# An antibody Fv against a mulberry disease resistance protein

A protein surface that mixes nonpolar and charged side chains poses a chemical problem. Covering the nonpolar groups is favorable, but it can also strip water from neighboring charges, which then need polar partners. The target here, a disease resistance protein from *Morus notabilis* (possibly a single domain of it), presents such a surface to an antibody Fv.

Target sequence: MMECVKAGGFQNLKRLAFICLSGLRKVTVEQGAMPQLQELLLEDCKLLEEVPSGVEFLACLNELHIINMGDQLMSKLDPRSQDSDLSRVKHVPKVYIGPRRG

Starting Fv: VH: EVQLQQSGAELVKPGSSVKISCKTSGDTDTYYEMNWVKQSHGKSLEWIGNIKPSSGKTRYNQKFKGKATLTVDKSSSTAYIQLNSLTSEDSAVYYCARYRIFLDNGGGGAMDYWGQGTTLTVSS VL: DIVMTQSPASLSASVGDTVTITCRASEFIGDLLTWYQQKQGGSPQLLVYAASNLADAVPSRFSGSGSGTQFSLKINRLQPEDFGTYYCQHPGIDSFAFGGGTKLEIK

Predicted starting complex, target first:
């Protein structure tokens, strides 16, 4: 399953979550989509291959939660990888990984 | 809190095999690599290899291929190292250590939790 | 394979001193350099990651610096609990290269 948020989509949306979507493999955010988005939650989408393409366009994004995700996505966030996706989320002030503690 | 609890000290004869366990408690983090590290008395740390509990995929230091075998039991959150054909050169303290990534402060990765160590003595 | 060269191998210092330990990588590793502390009789513990980030609960008298191939760990106002052995490490995808260690001893 692939999801795409087109330019001009969800102009007032502040928070978005993808939870337990076991078939979700890719998410694409076009430049200009969700311009006010502040929080993005990715939880239990084990087949999601990478952080959403276009996450770097979400200039208002303040929090990114990456909870119980699959190895493919997580390996692309590993700083040891030469082609790490880390730069695509460096603009986000608060990034949380793994199961939440306490 | 996260704790890595290793099995107790071993005294074994040359030529035998030993299996050391490392049980993780207090954390259900789903992405990490369990590493094994050897420290001979008075010497530096040597990386043996690692295993991803999620897939069972292993990586080995070339020096330890054929000496060490890494496995995991996901149901008990326990990682194992088996050491074969033991000699006195295998006498050391063996540590398990969890590698994970951090995204705070521009990112990074490290072995953030270590087991208490398991002393292996190979003696005739 | 990447080789980590750590110096000095041992260092004697007094409580209150400032000490600096260095680590050199055989090739460019960016900031992927980790420091561990091992106190007598204990396991290694994470001290610094990504060259300069202090791990949780590590006192601010510790500081890490460097990038590329040259790295250092500085300990200001050395305390009795700081004596032990320090290891640098490059956490590579197929290899976790450790330095040879620096034993910090009481003078």
């Amino acid at each position: 399953m692939m999801e795409c948020v087109k330019a001009g989509g969800f102009q007032n949306l502040k928070r978005l979550a993808f939870i337990c979507l076991s078939g979700l493999r890719k998410v694409t955010v076009e430049q200009g989509a969700m311009p006010q988005l502040q929080e993005l939650l990715l939880e239990d989408c084990k087949l999601l291959e990478e952080v959403p393409s276009g996450v770097e366009f979400l200039a208002c994004l303040n929090e990114l939660h990456i909870i119980n995700m699959g190895d493919q996505l997580m390996s692309k966030l590993d700083p040891r990888s030469q082609d790490s996706d880390l730069s695509r989320v460096k603009h986000v002030p608060k990034v949380y990984i793994g199961p939440r503690r306490g | 809190e996260v704790q890595l609890q290793q099995s107790g000290a071993e005294l074994v004869k040359p030529g035998s095999s030993v299996k050391i366990s490392c049980k993780t408690s207090g954390d259900t983090d789903t992405y990490y690599e369990m590493n094994w590290v050897k420290q001979s008395h008075g010497k530096s740390l040597e990386w043996i290899g690692n295993i991803k509990p999620s897939s069972g995929k292993t990586r080995y230091n070339q020096k330890f291929k054929g000496k060490a075998t890494l496995t995991v039991d996901k149901s008990s959150s326990t990682a194992y190292i088996q050491l074969n054909s033991l000699t006195s050169e295998d006498s050391a303290v063996y540590y398990c250590a969890r590698y994970r990534i951090f995204l705070d402060n521009g990112g990074g990765g490290a072995m953030d939790y270590w087991g208490q160590g398991t002393t292996l003595t190979v003696s005739s | 394979d990447i080789v980590m060269t750590q110096s000095p191998a041992s260092l004697s210092a007094s409580v209150g001193d400032t000490v600096t330990i260095t680590c050199r990588a055989s090739e460019f590793i960016g900031d992927l350099l980790t420091w561990y502390q091992q106190k007598q009789g204990g396991s290694p513990q994470l001290l610094v990651y990504a060259a300069s980030n202090l791990a949780d609960a590590v006192p601010s008298r510790f500081s890490g610096s460097g990038s590329g191939t040259q790295f250092s760990l500085k300990i200001n106002r050395l305390q009795p609990e700081d004596f032990g052995t320090y290891y640098c490490q490059h956490p590579g995808i197929d290899s976790f290269a450790f330095g040879g260690g620096t034993k910090l001893e009481i003078k």

All structures and outcomes described here are computed predictions, and none has been confirmed by experiment. Numbering is sequential along each chain. Binder residues are marked VH or VL, and unmarked residues belong to the target. Each design is made from, and compared with, the best sequence so far, called the parent sequence.

## CDR-H3 and its surroundings

The first design carries VH p.Ile101Phe. In the starting Fv, this CDR-H3 isoleucine rests against target Met74, Leu77, Asp78, Pro79 and Ile97. Relative to the parent sequence, the substitution gives an equivalent predicted binder and is not kept. The ring meets the same residues, but the pose shifts: VH Arg100 reaches Pro99, VH Asp104 meets Tyr96, and VH Leu103 forms a backbone-to-backbone hydrogen bond with Ile97. The larger side chain appears to be accommodated without net benefit.

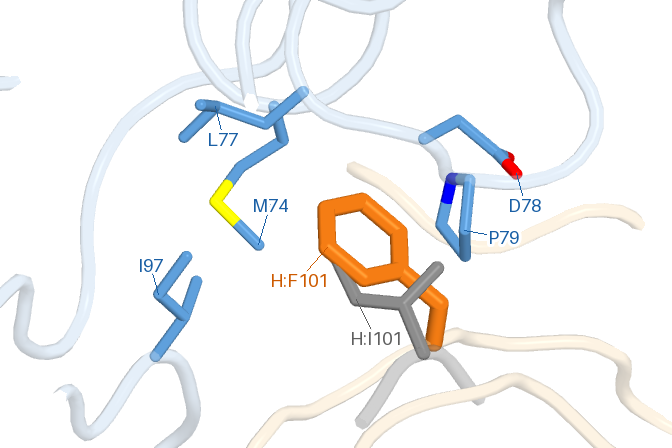
VH p.Ile101Phe, with the old side chain in gray, the new one in orange, and target Met74, Leu77, Asp78, Pro79 and Ile97 in blue. The close-ups each come from a single predicted structure, whose polar contacts are dashed; the description keeps to bonds found in a majority of the models.

VH p.Ser55Asn alters a CDR-H2 serine that has no persistent target contact. Were the binder to take it on, the expected result would be essentially no change in binding. The asparagine only grazes Asp71, probably too lightly to matter, and serine stays.

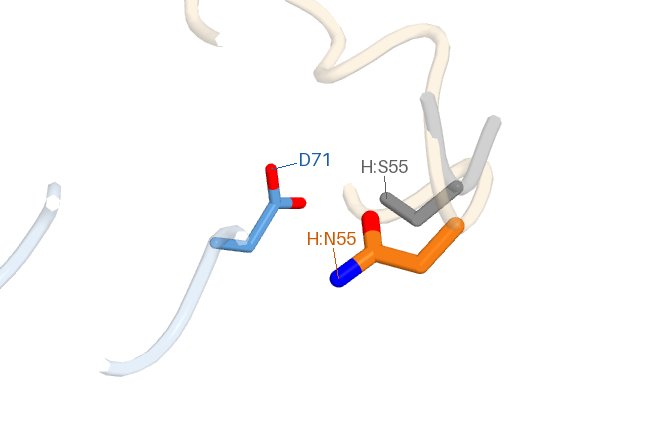
VH p.Ser55Asn beside target Asp71.

VH p.Tyr113Asn replaces a tyrosine at the end of CDR-H3 that does not engage the target. In the prediction, it seems not to matter for binding, and it is set aside. The asparagine also finds no partner, suggesting that this position lies outside the working interface.

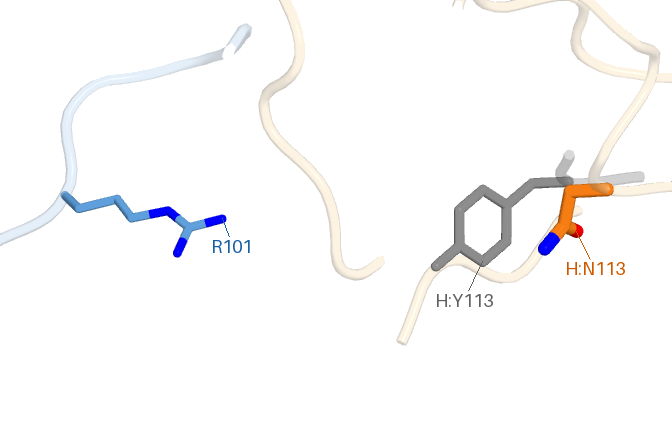
VH p.Tyr113Asn, shown with target Arg101.

The next design combines VH p.Ile101Phe + VH p.Asn105Tyr + VL p.Leu32Phe. The isoleucine covers the patch around Met74 and Ile97, the asparagine has no regular partner, and the leucine lies against Pro79. The variant's predicted binding underperforms the parent sequence. No reliable bound arrangement emerges, so contacts cannot explain the loss. Since VH Phe101 is tolerated alone, the cause probably involves one or both of the other new rings, or the combination.

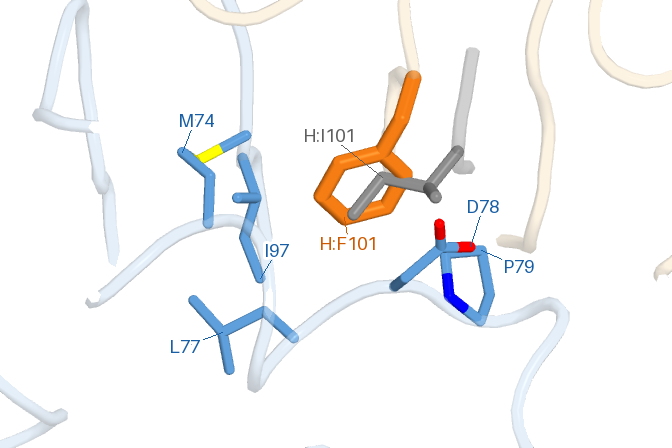
VH p.Ile101Phe from the combined design, with target Met74, Leu77, Asp78, Pro79 and Ile97.

## The heavy-chain loops, from the Asp71 helix to Pro99

VH p.Asp27Tyr changes a CDR-H1 aspartate that brushes Pro99. It leaves the modelled hold on the target about as it was, and is not adopted. The tyrosine settles against Pro99 and VH Tyr31 gains a hydrogen bond to Asp78, while the backbone of VL Gly92 loses its bond to Arg80. The gains and the loss may cancel.

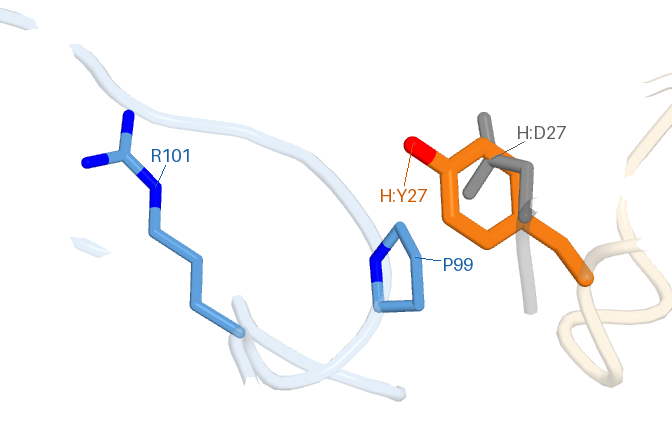
VH p.Asp27Tyr with target Pro99 and Arg101.

VH p.Tyr31Lys replaces a CDR-H1 ring that lies on the helical residues Asp71 and Met74. Relative to the parent sequence, it makes the Fv a far poorer predicted binder. The variant cannot be placed with confidence. Although lysine could in principle pair with Asp71, a flexible, charged chain is probably a poor replacement for a broad aromatic face.

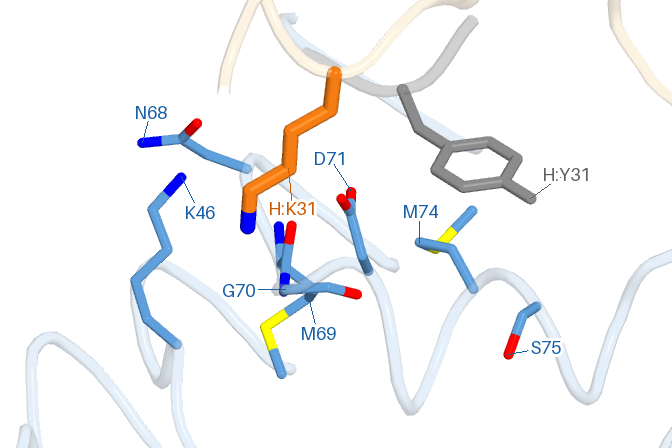
VH p.Tyr31Lys laid onto the parent pose, with target residues including Lys46, Asp71, Met74 and Ser75.

VH p.Gly109Leu adds a side chain to a CDR-H3 glycine in marginal contact with Pro79. Adopting it would bring a large predicted loss of binding. The resulting pose is uncertain. Leucine may crowd the interface, or the loop may need a backbone shape that glycine adopts more easily.

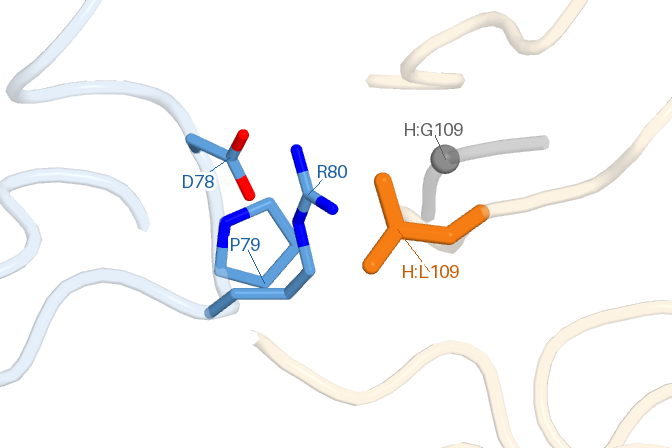
VH p.Gly109Leu near target Asp78, Pro79 and Arg80.

VH p.Ser55Val returns to the unengaged CDR-H2 serine. This substitution seems to make no difference to computed binding, and the parent sequence stands. Valine makes no lasting contact either. With serine, asparagine and valine faring alike, the position appears to contribute little.

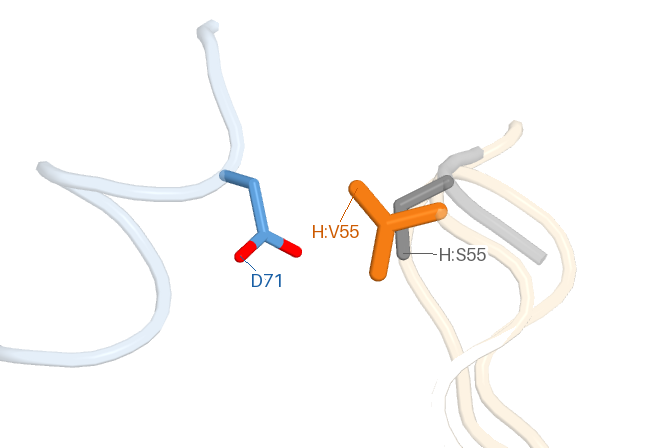
VH p.Ser55Val, shown with target Asp71.

VH p.Arg98Leu removes a charge at the base of CDR-H3, where the arginine has no stable target contact. The variant's predicted binding parallels the parent sequence, so arginine is retained. Leucine also stays clear of the target. VH Tyr31 again gains a hydrogen bond to Asp78, which apparently adds little, perhaps because both groups already bond well to water.

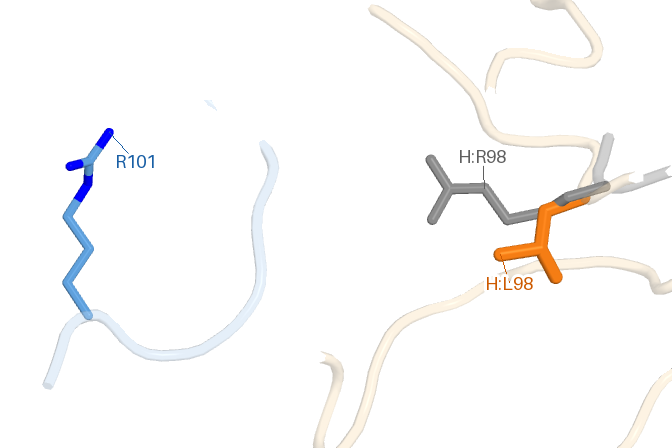
VH p.Arg98Leu, shown with target Arg101.

VH p.Tyr31Ile puts a branched aliphatic group in place of the ring over Asp71 and Met74. It leaves the predicted hold looser than that of the parent sequence, with no dependable pose. Isoleucine costs less than lysine, which suggests that nonpolar character supplies part of what is needed and that tyrosine's shape or hydroxyl supplies more.

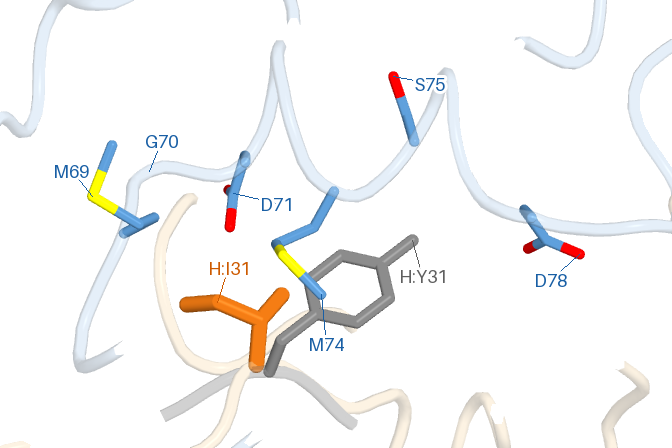
VH p.Tyr31Ile with target Met69, Gly70, Asp71, Met74, Ser75 and Asp78.

## The nonpolar patch and the adjoining strand

In VH p.Asp29Asn + VH p.Ile101Arg + VL p.Ile93Gln, the original residues respectively skim Pro99, cover the patch around Met74 and Ile97, and lean on Arg80. Together the substitutions make a poorer predicted binder than the parent sequence. Its bound geometry is unresolved. Burying an arginine among nonpolar groups is a plausible cost, but no substitution here is tested alone.

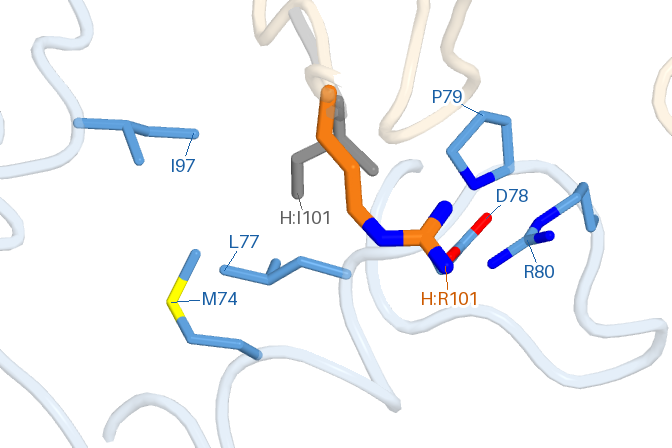
VH p.Ile101Arg laid onto the parent pose, with target Met74, Leu77, Asp78, Pro79, Arg80 and Ile97.

In VH p.Arg100Trp + VH p.Ile101Phe + VL p.Pro91Ser, the original arginine grazes Ile97, the isoleucine covers the nonpolar patch, and the proline grazes Arg80. The expected result of taking on all three is an improvement in binding, and this design becomes the parent sequence.

The pose shifts. VH Trp100 lies over Gly98 and Pro99, VH Phe101 sits against Asp78, Pro79 and Arg80, and VL Ser91 remains at the fringe of Arg80. The unchanged VH Phe102 now covers Met74, Leu77 and Ile97. Meanwhile, VH Tyr99 gives up hydrogen bonds to Asp78 and Arg80, and VH Leu103 leaves Val95. A run of aromatic rings may fit this surface better, but the gain belongs to the set, since VH p.Ile101Phe alone is neutral.

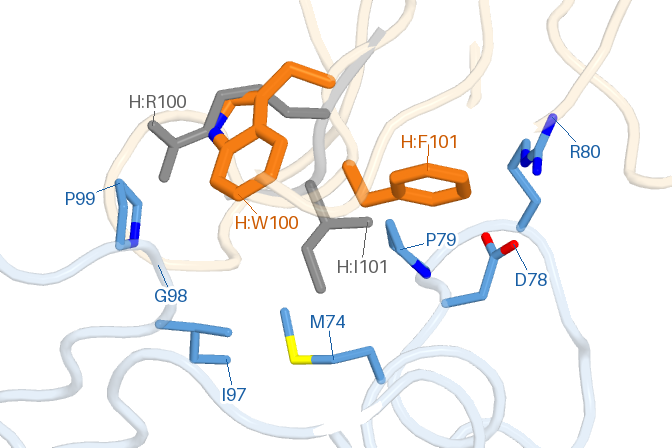
VH p.Arg100Trp + VH p.Ile101Phe with target Met74, Asp78, Pro79, Arg80, Ile97, Gly98 and Pro99.

VH p.Asp29Ser changes a CDR-H1 aspartate that, in the new pose, has no consistent target contact. In the prediction, it seems to help binding, and it is carried forward. Serine fits against Pro99. Elsewhere, VH Phe102 adds contact with Asp78, VH Asn105 hydrogen-bonds to the backbone of Ile97, and VL Ile93 reaches Ser81. A small neutral group probably approaches the proline more easily than a strongly hydrated carboxylate does.

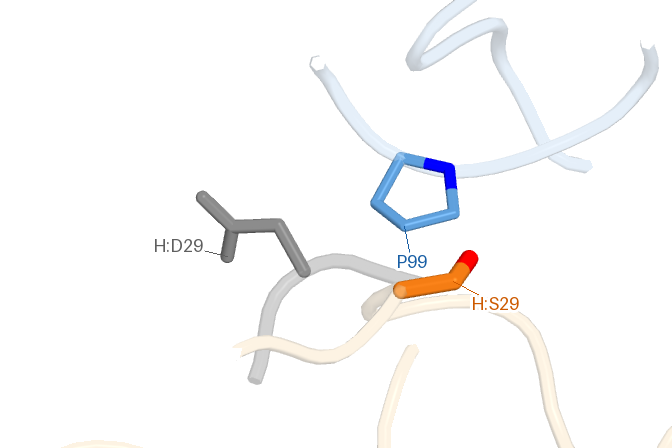
VH p.Asp29Ser beside target Pro99, with the earlier binder laid onto the new pose.

## Around the Asp78–Arg80 loop

VH p.Glu33Tyr + VH p.Phe102Met + VL p.Ile93Asp alters a glutamate salt-bridged to Arg80, a ring contacting Met74, Leu77, Asp78, Pro79 and Ile97, and an isoleucine against Arg80 and Ser81. The variant's computed binding falls far below that of the parent sequence. No trustworthy pose is obtained. Loss of the ring, the ion pair or the nonpolar contact with Arg80 could each contribute, and their effects cannot be separated.

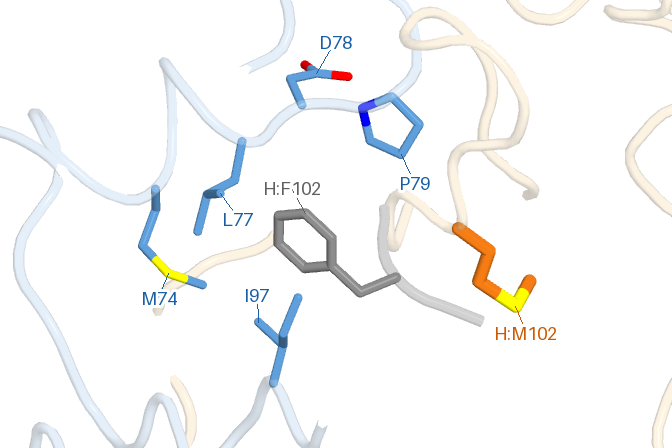
VH p.Phe102Met laid onto the parent pose, with target Met74, Leu77, Asp78, Pro79 and Ile97.

VH p.Thr28Asn + VH p.Tyr99Phe + VL p.Ile93Tyr changes a threonine that skims Pro99, a tyrosine against Arg80, and the isoleucine beside Arg80 and Ser81. The set leaves the modelled hold far looser, and the new contacts cannot be assigned. Disturbed packing around Arg80 is one possible cause. Every design that replaces VL Ile93 fares worse, although each also carries other substitutions.

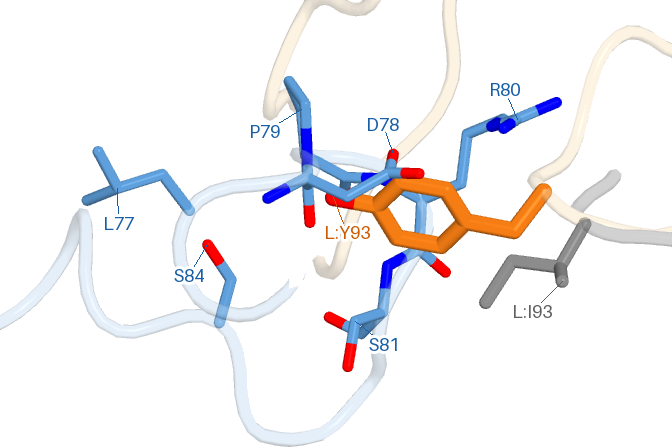
VL p.Ile93Tyr laid onto the parent pose, with target Leu77, Asp78, Pro79, Arg80, Ser81 and Ser84.

VH p.Phe101Ile restores the starting residue where phenylalanine now lies against Asp78 and Arg80. Relative to the parent sequence, the reversion makes a far poorer predicted binder, without a well-defined pose. The two residues are interchangeable in the starting Fv, so the value of the ring depends on context. With VH Phe102 on the nonpolar patch, VH position 101 probably has a new role that isoleucine cannot fill.

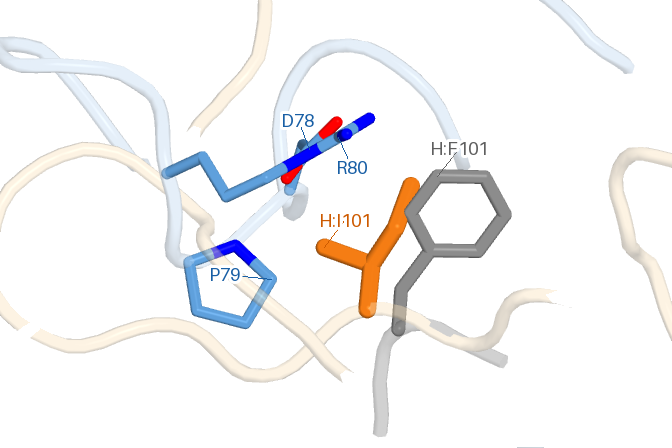
VH p.Phe101Ile laid onto the parent pose, with target Asp78, Pro79 and Arg80.

VL p.Ser91Thr adds a methyl group to a CDR-L3 serine at the edge of Arg80. The predicted result is an improvement in binding, and the substitution is kept. Threonine still only brushes Arg80, while the VH Glu33 salt bridge to Arg80 and the VL Ile93 contact with Ser81 disappear. These contacts do not explain the gain.

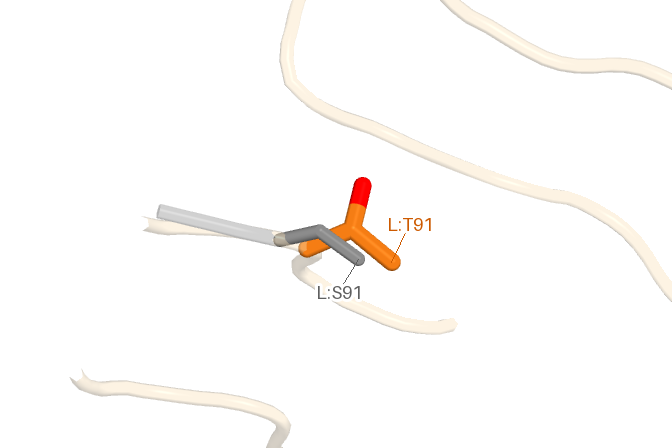
VL p.Ser91Thr, with no target residue near enough to be drawn.

## The assembled interface

The best design carries VH p.Asp29Ser + VH p.Arg100Trp + VH p.Ile101Phe + VL p.Pro91Thr and is predicted to bind far better than the starting Fv, with a confidently modelled interface.

Final Fv: VH: EVQLQQSGAELVKPGSSVKISCKTSGDTSTYYEMNWVKQSHGKSLEWIGNIKPSSGKTRYNQKFKGKATLTVDKSSSTAYIQLNSLTSEDSAVYYCARYWFFLDNGGGGAMDYWGQGTTLTVSS VL: DIVMTQSPASLSASVGDTVTITCRASEFIGDLLTWYQQKQGGSPQLLVYAASNLADAVPSRFSGSGSGTQFSLKINRLQPEDFGTYYCQHTGIDSFAFGGGTKLEIK

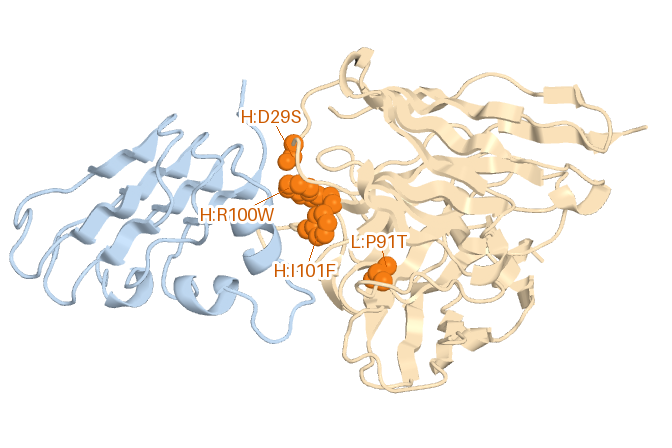
The final complex, with the target in pale blue, the binder in pale orange, and side chains that differ from the start as orange spheres.

The predictions favor an aromatic CDR-H3 spread across the site. VH Phe102 covers the patch formed by Met74, Leu77, Pro79 and Ile97, VH Phe101 lies against Asp78 and Arg80, and VH Trp100 rests on Gly98. In CDR-H1, VH Tyr31 covers Asp71, Met74 and Ser75. Single substitutions support the rings at VH positions 31 and 101, whereas the evidence for VH positions 100 and 102 comes from contacts and combined changes.

Around this core, the favored side chains are compact, neutral and polar. VH Ser29 meets Pro99, VH Ser54 hydrogen-bonds to Asp71, and VH Asn105 bonds to the strand backbone at Val95 and Ile97. Target Arg80 is flanked by VL Leu32 and VL Ile93 and hydrogen-bonded by VH Tyr99 and the VL Gly92 backbone, so a salt bridge appears dispensable. Threonine is preferred to serine at VL position 91, for reasons that remain unclear.

The predictions argue against lysine or isoleucine at VH position 31, leucine in place of VH Gly109, and isoleucine at VH position 101 once the loop has taken up its new pose. More tentatively, they disfavor a charge on the nonpolar patch and replacement of VL Ile93. The substitutions tried at VH positions 27, 55, 98 and 113 make little predicted difference.